Interviewer: A binder for this YdhG-like domain-containing protein from Corynebacterium flavescens faces a helical surface where small alanines and larger hydrophobic side chains lie among charges of both signs. How can a nanobody cover the greasy parts while accommodating the charges?

The target sequence is MSTVDSYLEKFPEAHAARLSELRALIREELPKAQEEIKWSSPAYSTETILVTFAGFKKHFNVYFTPSTMQACAELLAEYKTGKSALSLDYDKPLPRALLTKLLAFRRAEYERDDIGWM

The starting nanobody is QVQLQESGGGLVQPGGSLRLSCAASGFSVSLAQMGWFRQAPGKEREFVAASNEMLEKTNYADSVKGRFTISTDNAKNTVYLQMNSLNSGDTAVYYCAAGVKNLRISTDPRAYEYWGQGTQVTVSS

This is the structural model for those sequences.
């Protein structure tokens, strides 16, 4: 069974360090979520998936629901985004304030409106 | 369940002050756009003020700018409207509103999904 620890071991040291910062932030903000590997990527779930992330060669993505991405579009205006993805550079500081807001919104939309993972 | 409960309305003399409160439950005011609207008899509901802590923005209708202040107390999950230098044009039922699905700073009442019952403010001469 794969773990997030073993997932991170596959990356260059500097990239793994940045992804570990992301991991720690997610666990701090979603303390009730279970951490596991789903579809070869770290995933954080309660009754539903709340957030996932994936590292790539030159960047990493943090995945949210389309509803979270749409609702927070103004916060995301300066960032590279897709329908459900926030794309971040390993070489730039982790945007902790932005990520904290997105994680709180995603958790709240599930708890308030029962919006599952898409 | 999302609920909004306004309080603090009443009768005041021109030039007076009043503070309205809006206690919220079922969501965090820090994760919403929060608004105050008012409606005088025979008139349409009009925008008064809005705040959005996630965007760090506030907005005011021109008619209240400089006299009214919107603020929040996150520990109490409560939004306030401090109203100073009141005049007869401020007489209305005041409504608290929350928009939780799209975070912006909107003057359009259709951007707000939840509404309180309203509190009457009467400025008498």
């Amino acid at each position: 069974m794969s773990t997030v620890d073993s997932y991170l071991e596959k990356f260059p040291e500097a990239h793994a360090a940045r992804l570990s910062e992301l991991r720690a932030l997610i666990r701090e903000e979603l303390p009730k979520a279970q951490e596991e590997i789903k579809w070869s990527s770290p995933a954080y779930s309660t009754e539903t998936i709340l957030v996932t992330f994936a590292g790539f060669k030159k960047h990493f993505n943090v995945y949210f629901t389309p509803s979270t991405m749409q609702a927070c579009a103004e916060l995301l205006a300066e960032y590279k985004t897709g329908k459900s993805a926030l794309s971040l550079d390993y070489d730039k500081p982790l945007p902790r304030a932005l990520l904290t807001k997105l994680l709180a919104f995603r958790r709240a939309e599930y708890e308030r409106d029962d919006i599952g993972w898409m | 369940q999302v609920q909004l409960q306004e309080s603090g309305g009443g009768l005041v003399q021109p030039g007076g002050s009043l503070r309205l409160s809006c206690a919220a439950s079922g969501f965090s005011v820090s994760l919403a756009q929060m608004g105050w609207f008012r409606q005088a008899p025979g008139k349409e509901r009009e925008f008064v003020a809005a705040s959005n802590e996630m965007l760090e923005k506030t907005n005011y209708a021109d008619s209240v700018k400089g006299r009214f202040t919107i603020s929040t107390d996150n520990a109490k999950n409560t939004v306030y409207l401090q109203m100073n230098s009141l005049n007869s044009g401020d007489t209305a039922v005041y409504y608290c509103a929350a928009g939780v699905k799209n975070l912006r700073i909107s003057t359009d009442p259709r951007a707000y999904e939840y509404w309180g019952q309203g509190t009457q403010v009467t400025v008498s001469s």

Designer: Every structure and outcome here is computed, and none has been checked by experiment. Residues are numbered sequentially along each chain, without an antibody numbering scheme.

At the start, the binder's CDR1 sets Leu31 against target Ala104. In CDR2, Met54 and Glu56 engage target Lys101, Leu55 lies against target Glu74 and Leu75, and Lys57 pairs with that glutamate. In CDR3, Leu103 meets target Ala71 and Phe105, while Val100 joins framework Val2 against target Arg112.

Interviewer: What does Gly26→Tyr do in the binder's CDR1?

Designer: Predicted binding is essentially unchanged, so the starting design remains the running best. Glycine only grazes target Arg112, and tyrosine does no more. An aromatic ring can stack against arginine, but this one apparently finds no such arrangement.

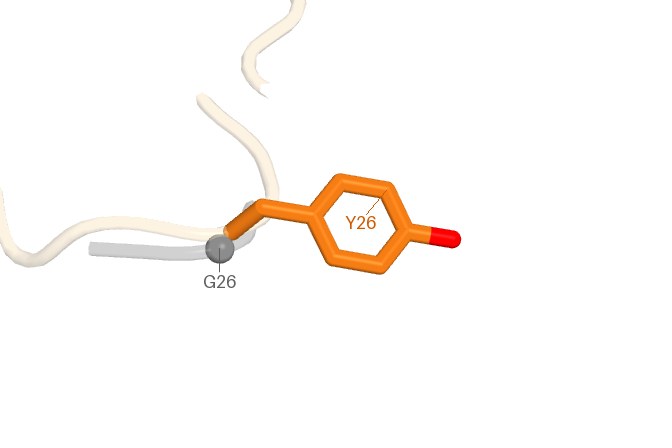
Gly26→Tyr is shown with no target residue near enough to draw; in the close-ups, old side chains are gray, new ones orange and target residues blue. Only one of the repeated predictions is pictured each time, with dashes for its possible hydrogen bonds; a bond that most other predictions lack is treated as absent in the text.

Interviewer: And Arg104→Tyr, in CDR3?

Designer: That edit is predicted to destabilize the complex and is dropped. Both side chains make only marginal contact with target Glu74. Arginine may offer a longer-range attraction to that acid, which neutral tyrosine cannot supply.

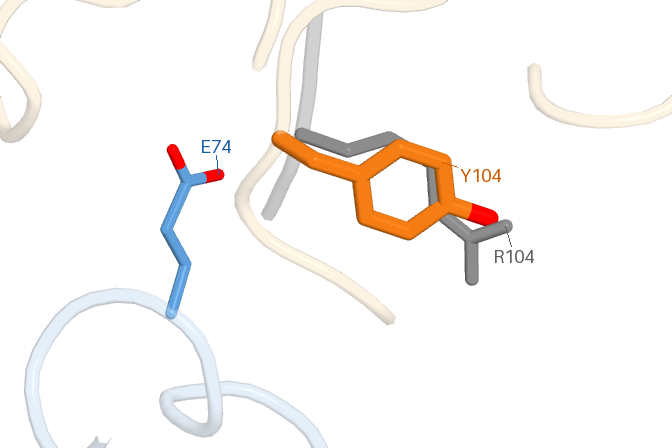
Binder Arg104→Tyr is shown with target Glu74.

Interviewer: How does Ser28→Glu fare in CDR1?

Designer: Predicted binding is improved, making this the running best. Serine has no lasting contact with the target, whereas glutamate forms a salt bridge with target Arg107. Its extra reach and negative charge seem to turn an idle position into a useful one.

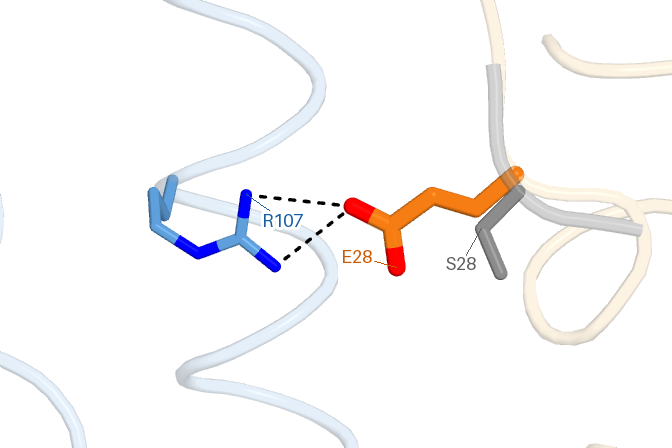
Binder Ser28→Glu is shown with target Arg107.

Interviewer: What about the binder's Lys101→Ile, in CDR3?

Designer: Predicted binding is sharply reduced, and lysine stays. It only brushes target Ala71, yet the isoleucine variant has no reliable placement on the target. That light contact does not explain so large a loss. Perhaps the charge matters near target Asp113, or a branched side chain disturbs the loop.

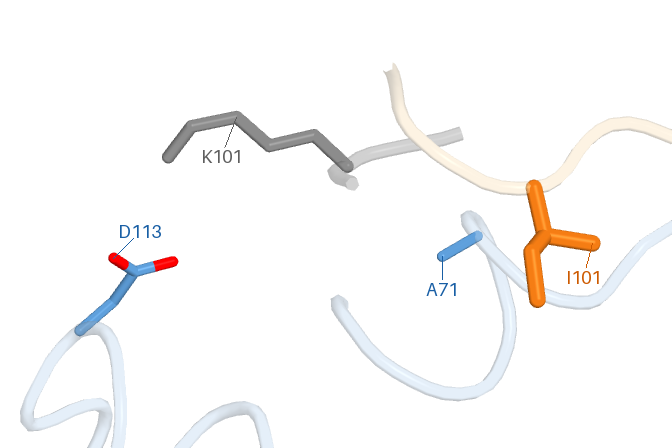
Binder Lys101→Ile is overlaid on the earlier design's pose, with target Ala71 and Asp113.

Interviewer: Back in CDR1, what follows from Glu28→Thr?

Designer: The edit is predicted to destabilize the complex, so glutamate is retained. The salt bridge to target Arg107 disappears, and threonine makes no persistent contact. With serine and threonine both falling short, a small polar group looks like a poor substitute for a long acidic one.

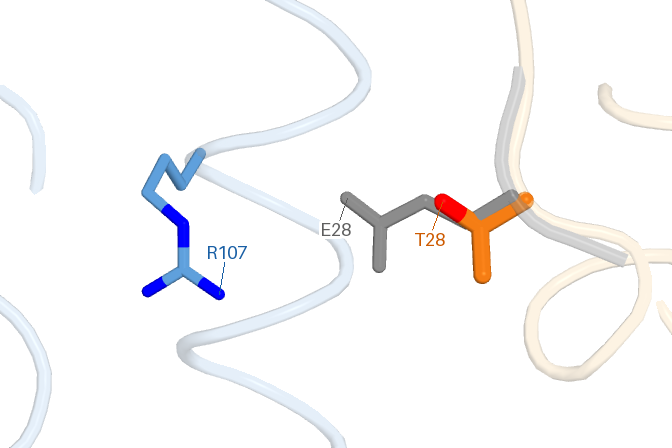
Binder Glu28→Thr is shown with target Arg107.

Interviewer: What happens with Gly99→Arg in CDR3?

Designer: It is predicted to stabilize the complex and joins Glu28 in the running best. Neither glycine nor arginine touches the target consistently, so the contacts leave the gain unexplained. Replacing a flexible glycine might steady the loop, but that is conjecture.

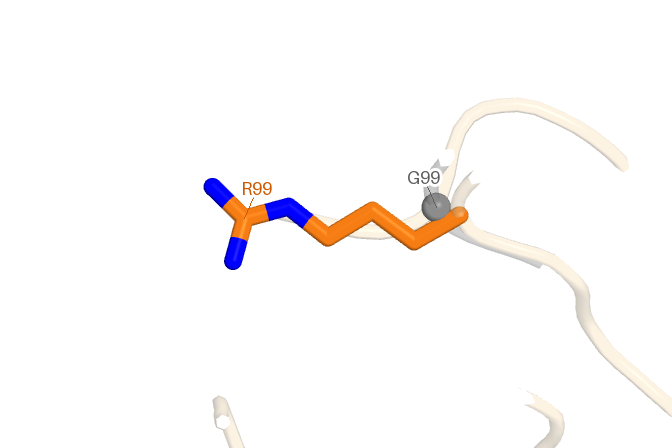
Binder Gly99→Arg is shown with no target residue near enough to draw.

Interviewer: What about Asn52→Ser in CDR2, together with Val100→Thr and Arg110→Ser in CDR3?

Designer: Predicted binding stays about level, and none is adopted. Binder positions 52 and 110 have no regular target contact before or after, and threonine rests against target Arg112 as valine does. Elsewhere, binder Phe27 gains contact with that arginine, and binder Lys101 forms a salt bridge with target Asp113. The additions bring no net benefit, and the three edits could be masking one another.

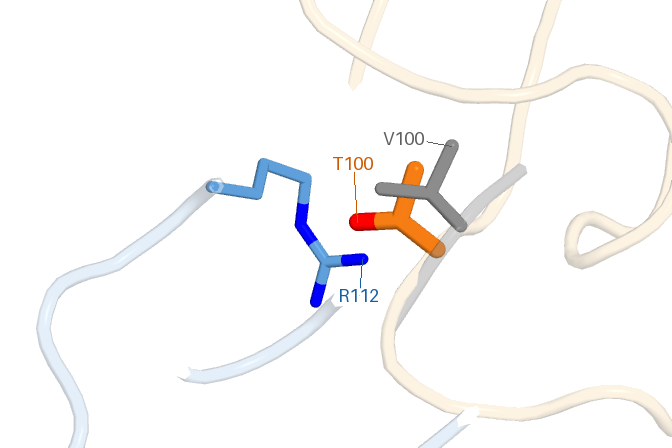
Binder Val100→Thr is shown with target Arg112.

Interviewer: How does Leu103→Thr turn out in CDR3?

Designer: It is predicted to destabilize the complex severely and is discarded. Leucine nestles against target Phe105 while its backbone hydrogen-bonds to the backbone of target Ala71. With threonine, no dependable binding arrangement emerges. A shorter, more polar side chain probably cannot cover the phenyl ring, and that packing may also hold the backbone bond in place.

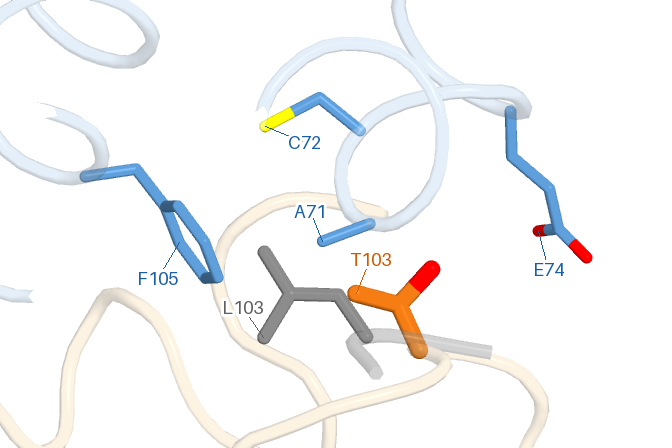
Binder Leu103→Thr is shown with target Ala71, Cys72, Glu74 and Phe105.

Interviewer: And Met54→Glu in CDR2?

Designer: Predicted binding is greatly reduced, so methionine remains. In the running best it lies against target Lys101 and Phe105, with a backbone hydrogen bond to the lysine. The glutamate variant cannot be positioned with confidence. An acid near lysine sounds attractive, but methionine presumably covers the lysine's hydrocarbon stem and the phenyl ring, where burying a charge would be costly.

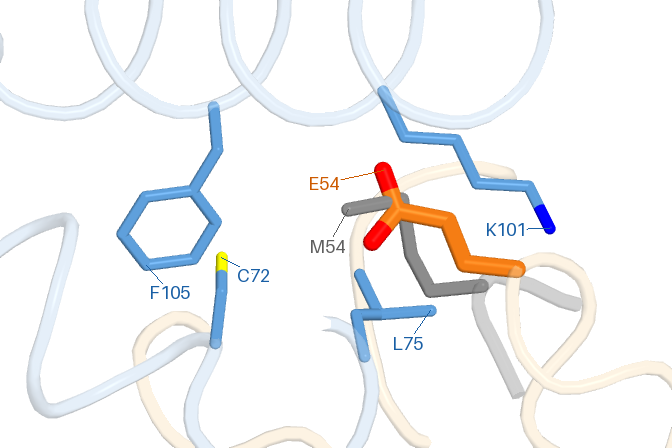
Binder Met54→Glu is overlaid on the earlier design's pose, with target Cys72, Leu75, Lys101 and Phe105.

Interviewer: What does Leu31→Phe do in CDR1?

Designer: The complex is predicted to be strongly destabilized, and leucine is kept. It fits against target Ala104, whereas phenylalanine leaves the binder's placement uncertain. Both are hydrophobic, so shape is the likely issue: alanine lets a partner come close to the helix, perhaps too close for a rigid ring.

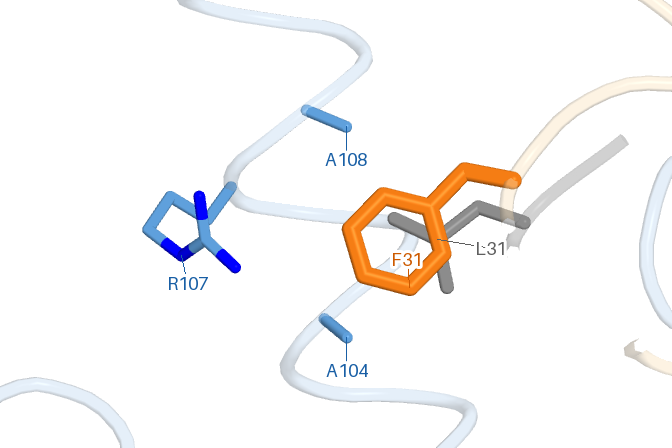
Binder Leu31→Phe is shown with target Ala104, Arg107 and Ala108.

Interviewer: What about Val100→Thr on its own?

Designer: There is no appreciable change in predicted binding, and the running best keeps valine. Its packing against target Arg112 gives way to glancing contacts with that residue and target Phe105. Threonine has nearly the same branched shape, which may be why its hydroxyl is tolerated.

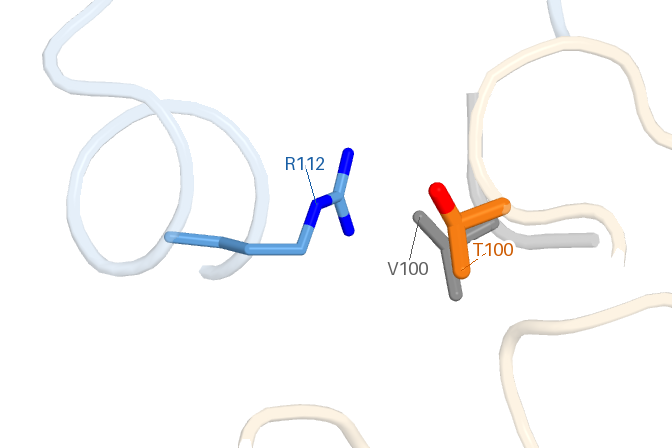
Binder Val100→Thr is shown with target Arg112.

Interviewer: How does Met34→Leu in CDR1 fare alongside Asn102→Tyr and Arg110→Ser in CDR3?

Designer: Together they are predicted to stabilize the complex, and all three enter the running best. Asparagine merely skims target Ala71, while tyrosine settles against it, offering a broad ring to a small nonpolar surface. Binder positions 34 and 110 make no sustained target contact in either form. The new packing is a plausible contributor, but no trial isolates it, so the gain belongs to the set.

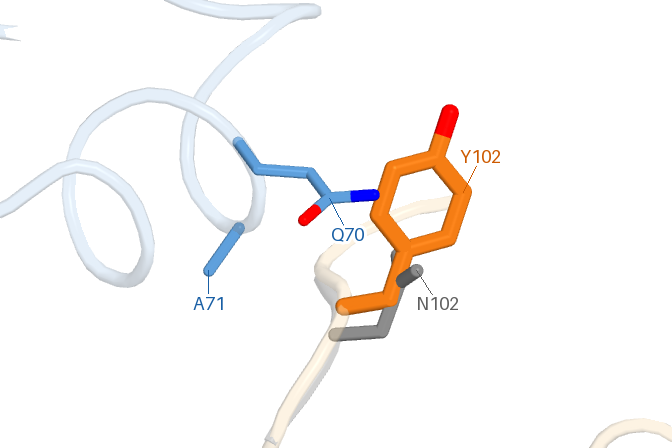
Binder Asn102→Tyr is shown with target Gln70 and Ala71.

Interviewer: And the binder's Glu113→Asp, in CDR3?

Designer: Predicted binding holds about steady, and the edit is left out. Neither acid engages the target consistently, and the shortening preserves the charge. Binder Lys101 does gain a salt bridge with the target's own Asp113, but again that pairing comes without a net advantage.

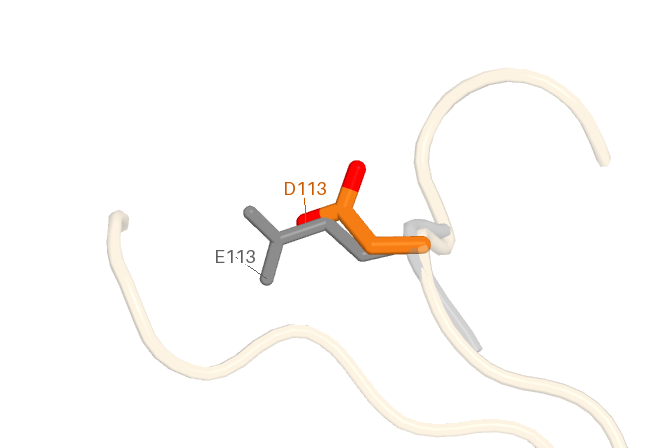
Binder Glu113→Asp is shown with no target residue near enough to draw.

Interviewer: What comes of combining Gln33→Ile in CDR1 with Val100→Thr and Glu113→Asp?

Designer: Predicted binding is reduced, so the running best stands. Binder positions 33 and 113 still lack stable target contacts, and Thr100 only brushes target Phe105 and Arg112. Binder Met54 loses its packing with target Phe105, and binder Glu56 its salt bridge with target Lys101. Binder Glu28 is no longer close to the like charge of target Glu111, but any relief seems insufficient. The other two edits are each neutral alone, which casts suspicion on Ile33, though the combination could be responsible.

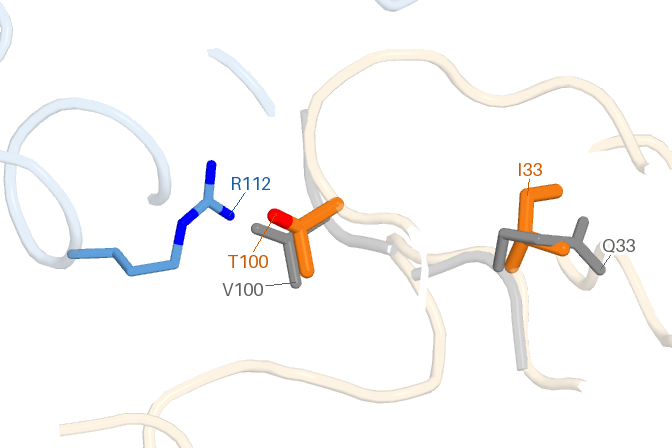
Binder Val100→Thr and Gln33→Ile are shown with target Arg112.

Interviewer: What does Asn52→Ser do by itself?

Designer: This edit is predicted to destabilize the complex and is not carried forward. Neither residue keeps contact with the target, and binder Leu103 actually gains packing against target Cys72 and Leu75, so the contacts do not account for the loss. Asparagine may help shape CDR2, though the earlier combination containing this edit shows no net penalty.

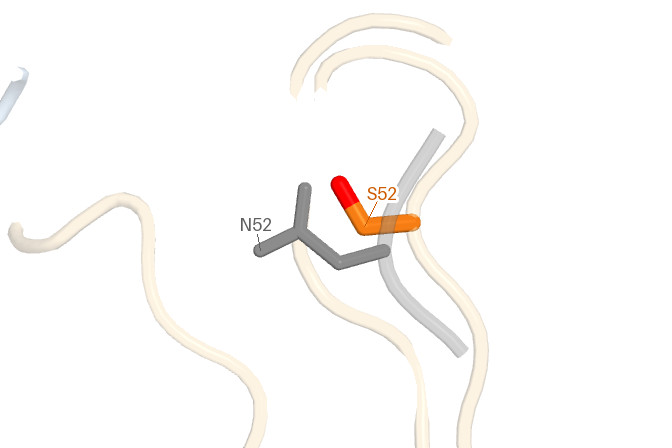
Binder Asn52→Ser is shown with no target residue near enough to draw.

Interviewer: Which design is best overall?

Designer: The one carrying Ser28→Glu, Met34→Leu, Gly99→Arg, Asn102→Tyr and Arg110→Ser. Its predicted binding is greatly improved over the start, and its interface is modelled with confidence.

Its sequence is QVQLQESGGGLVQPGGSLRLSCAASGFEVSLAQLGWFRQAPGKEREFVAASNEMLEKTNYADSVKGRFTISTDNAKNTVYLQMNSLNSGDTAVYYCAARVKYLRISTDPSAYEYWGQGTQVTVSS

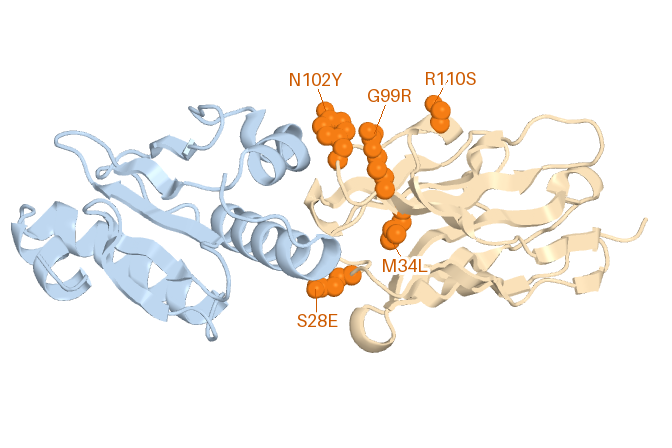
The whole final complex is shown with the target pale blue, the binder pale orange and side chains that differ from the start as orange spheres.

Interviewer: So what does this target want from a binder?

Designer: The predictions favor a closely fitted, nonaromatic hydrophobic center: binder Leu31 against target Ala104, Met54 against target Lys101 and Phe105, and Leu103 against target Phe105, with its backbone bonded to target Ala71. Around these, binder Leu55 covers target Glu74 and Leu75, Tyr102 covers target Ala71, and position 100 accepts valine or threonine beside target Arg112.

They also favor complementary charges, especially a long acid at binder position 28 for target Arg107. Binder Glu56 pairs with target Lys101 and binder Lys57 with target Glu74, although neither is varied. The binder's Asn52, Arg99, Lys101 and Arg104 are worth keeping despite little direct contact.

On these predictions, avoid a bulky ring at binder position 31, an acid at 54, a short polar residue at 103 and isoleucine at 101, and do not assume that an extra contact alone makes a better design.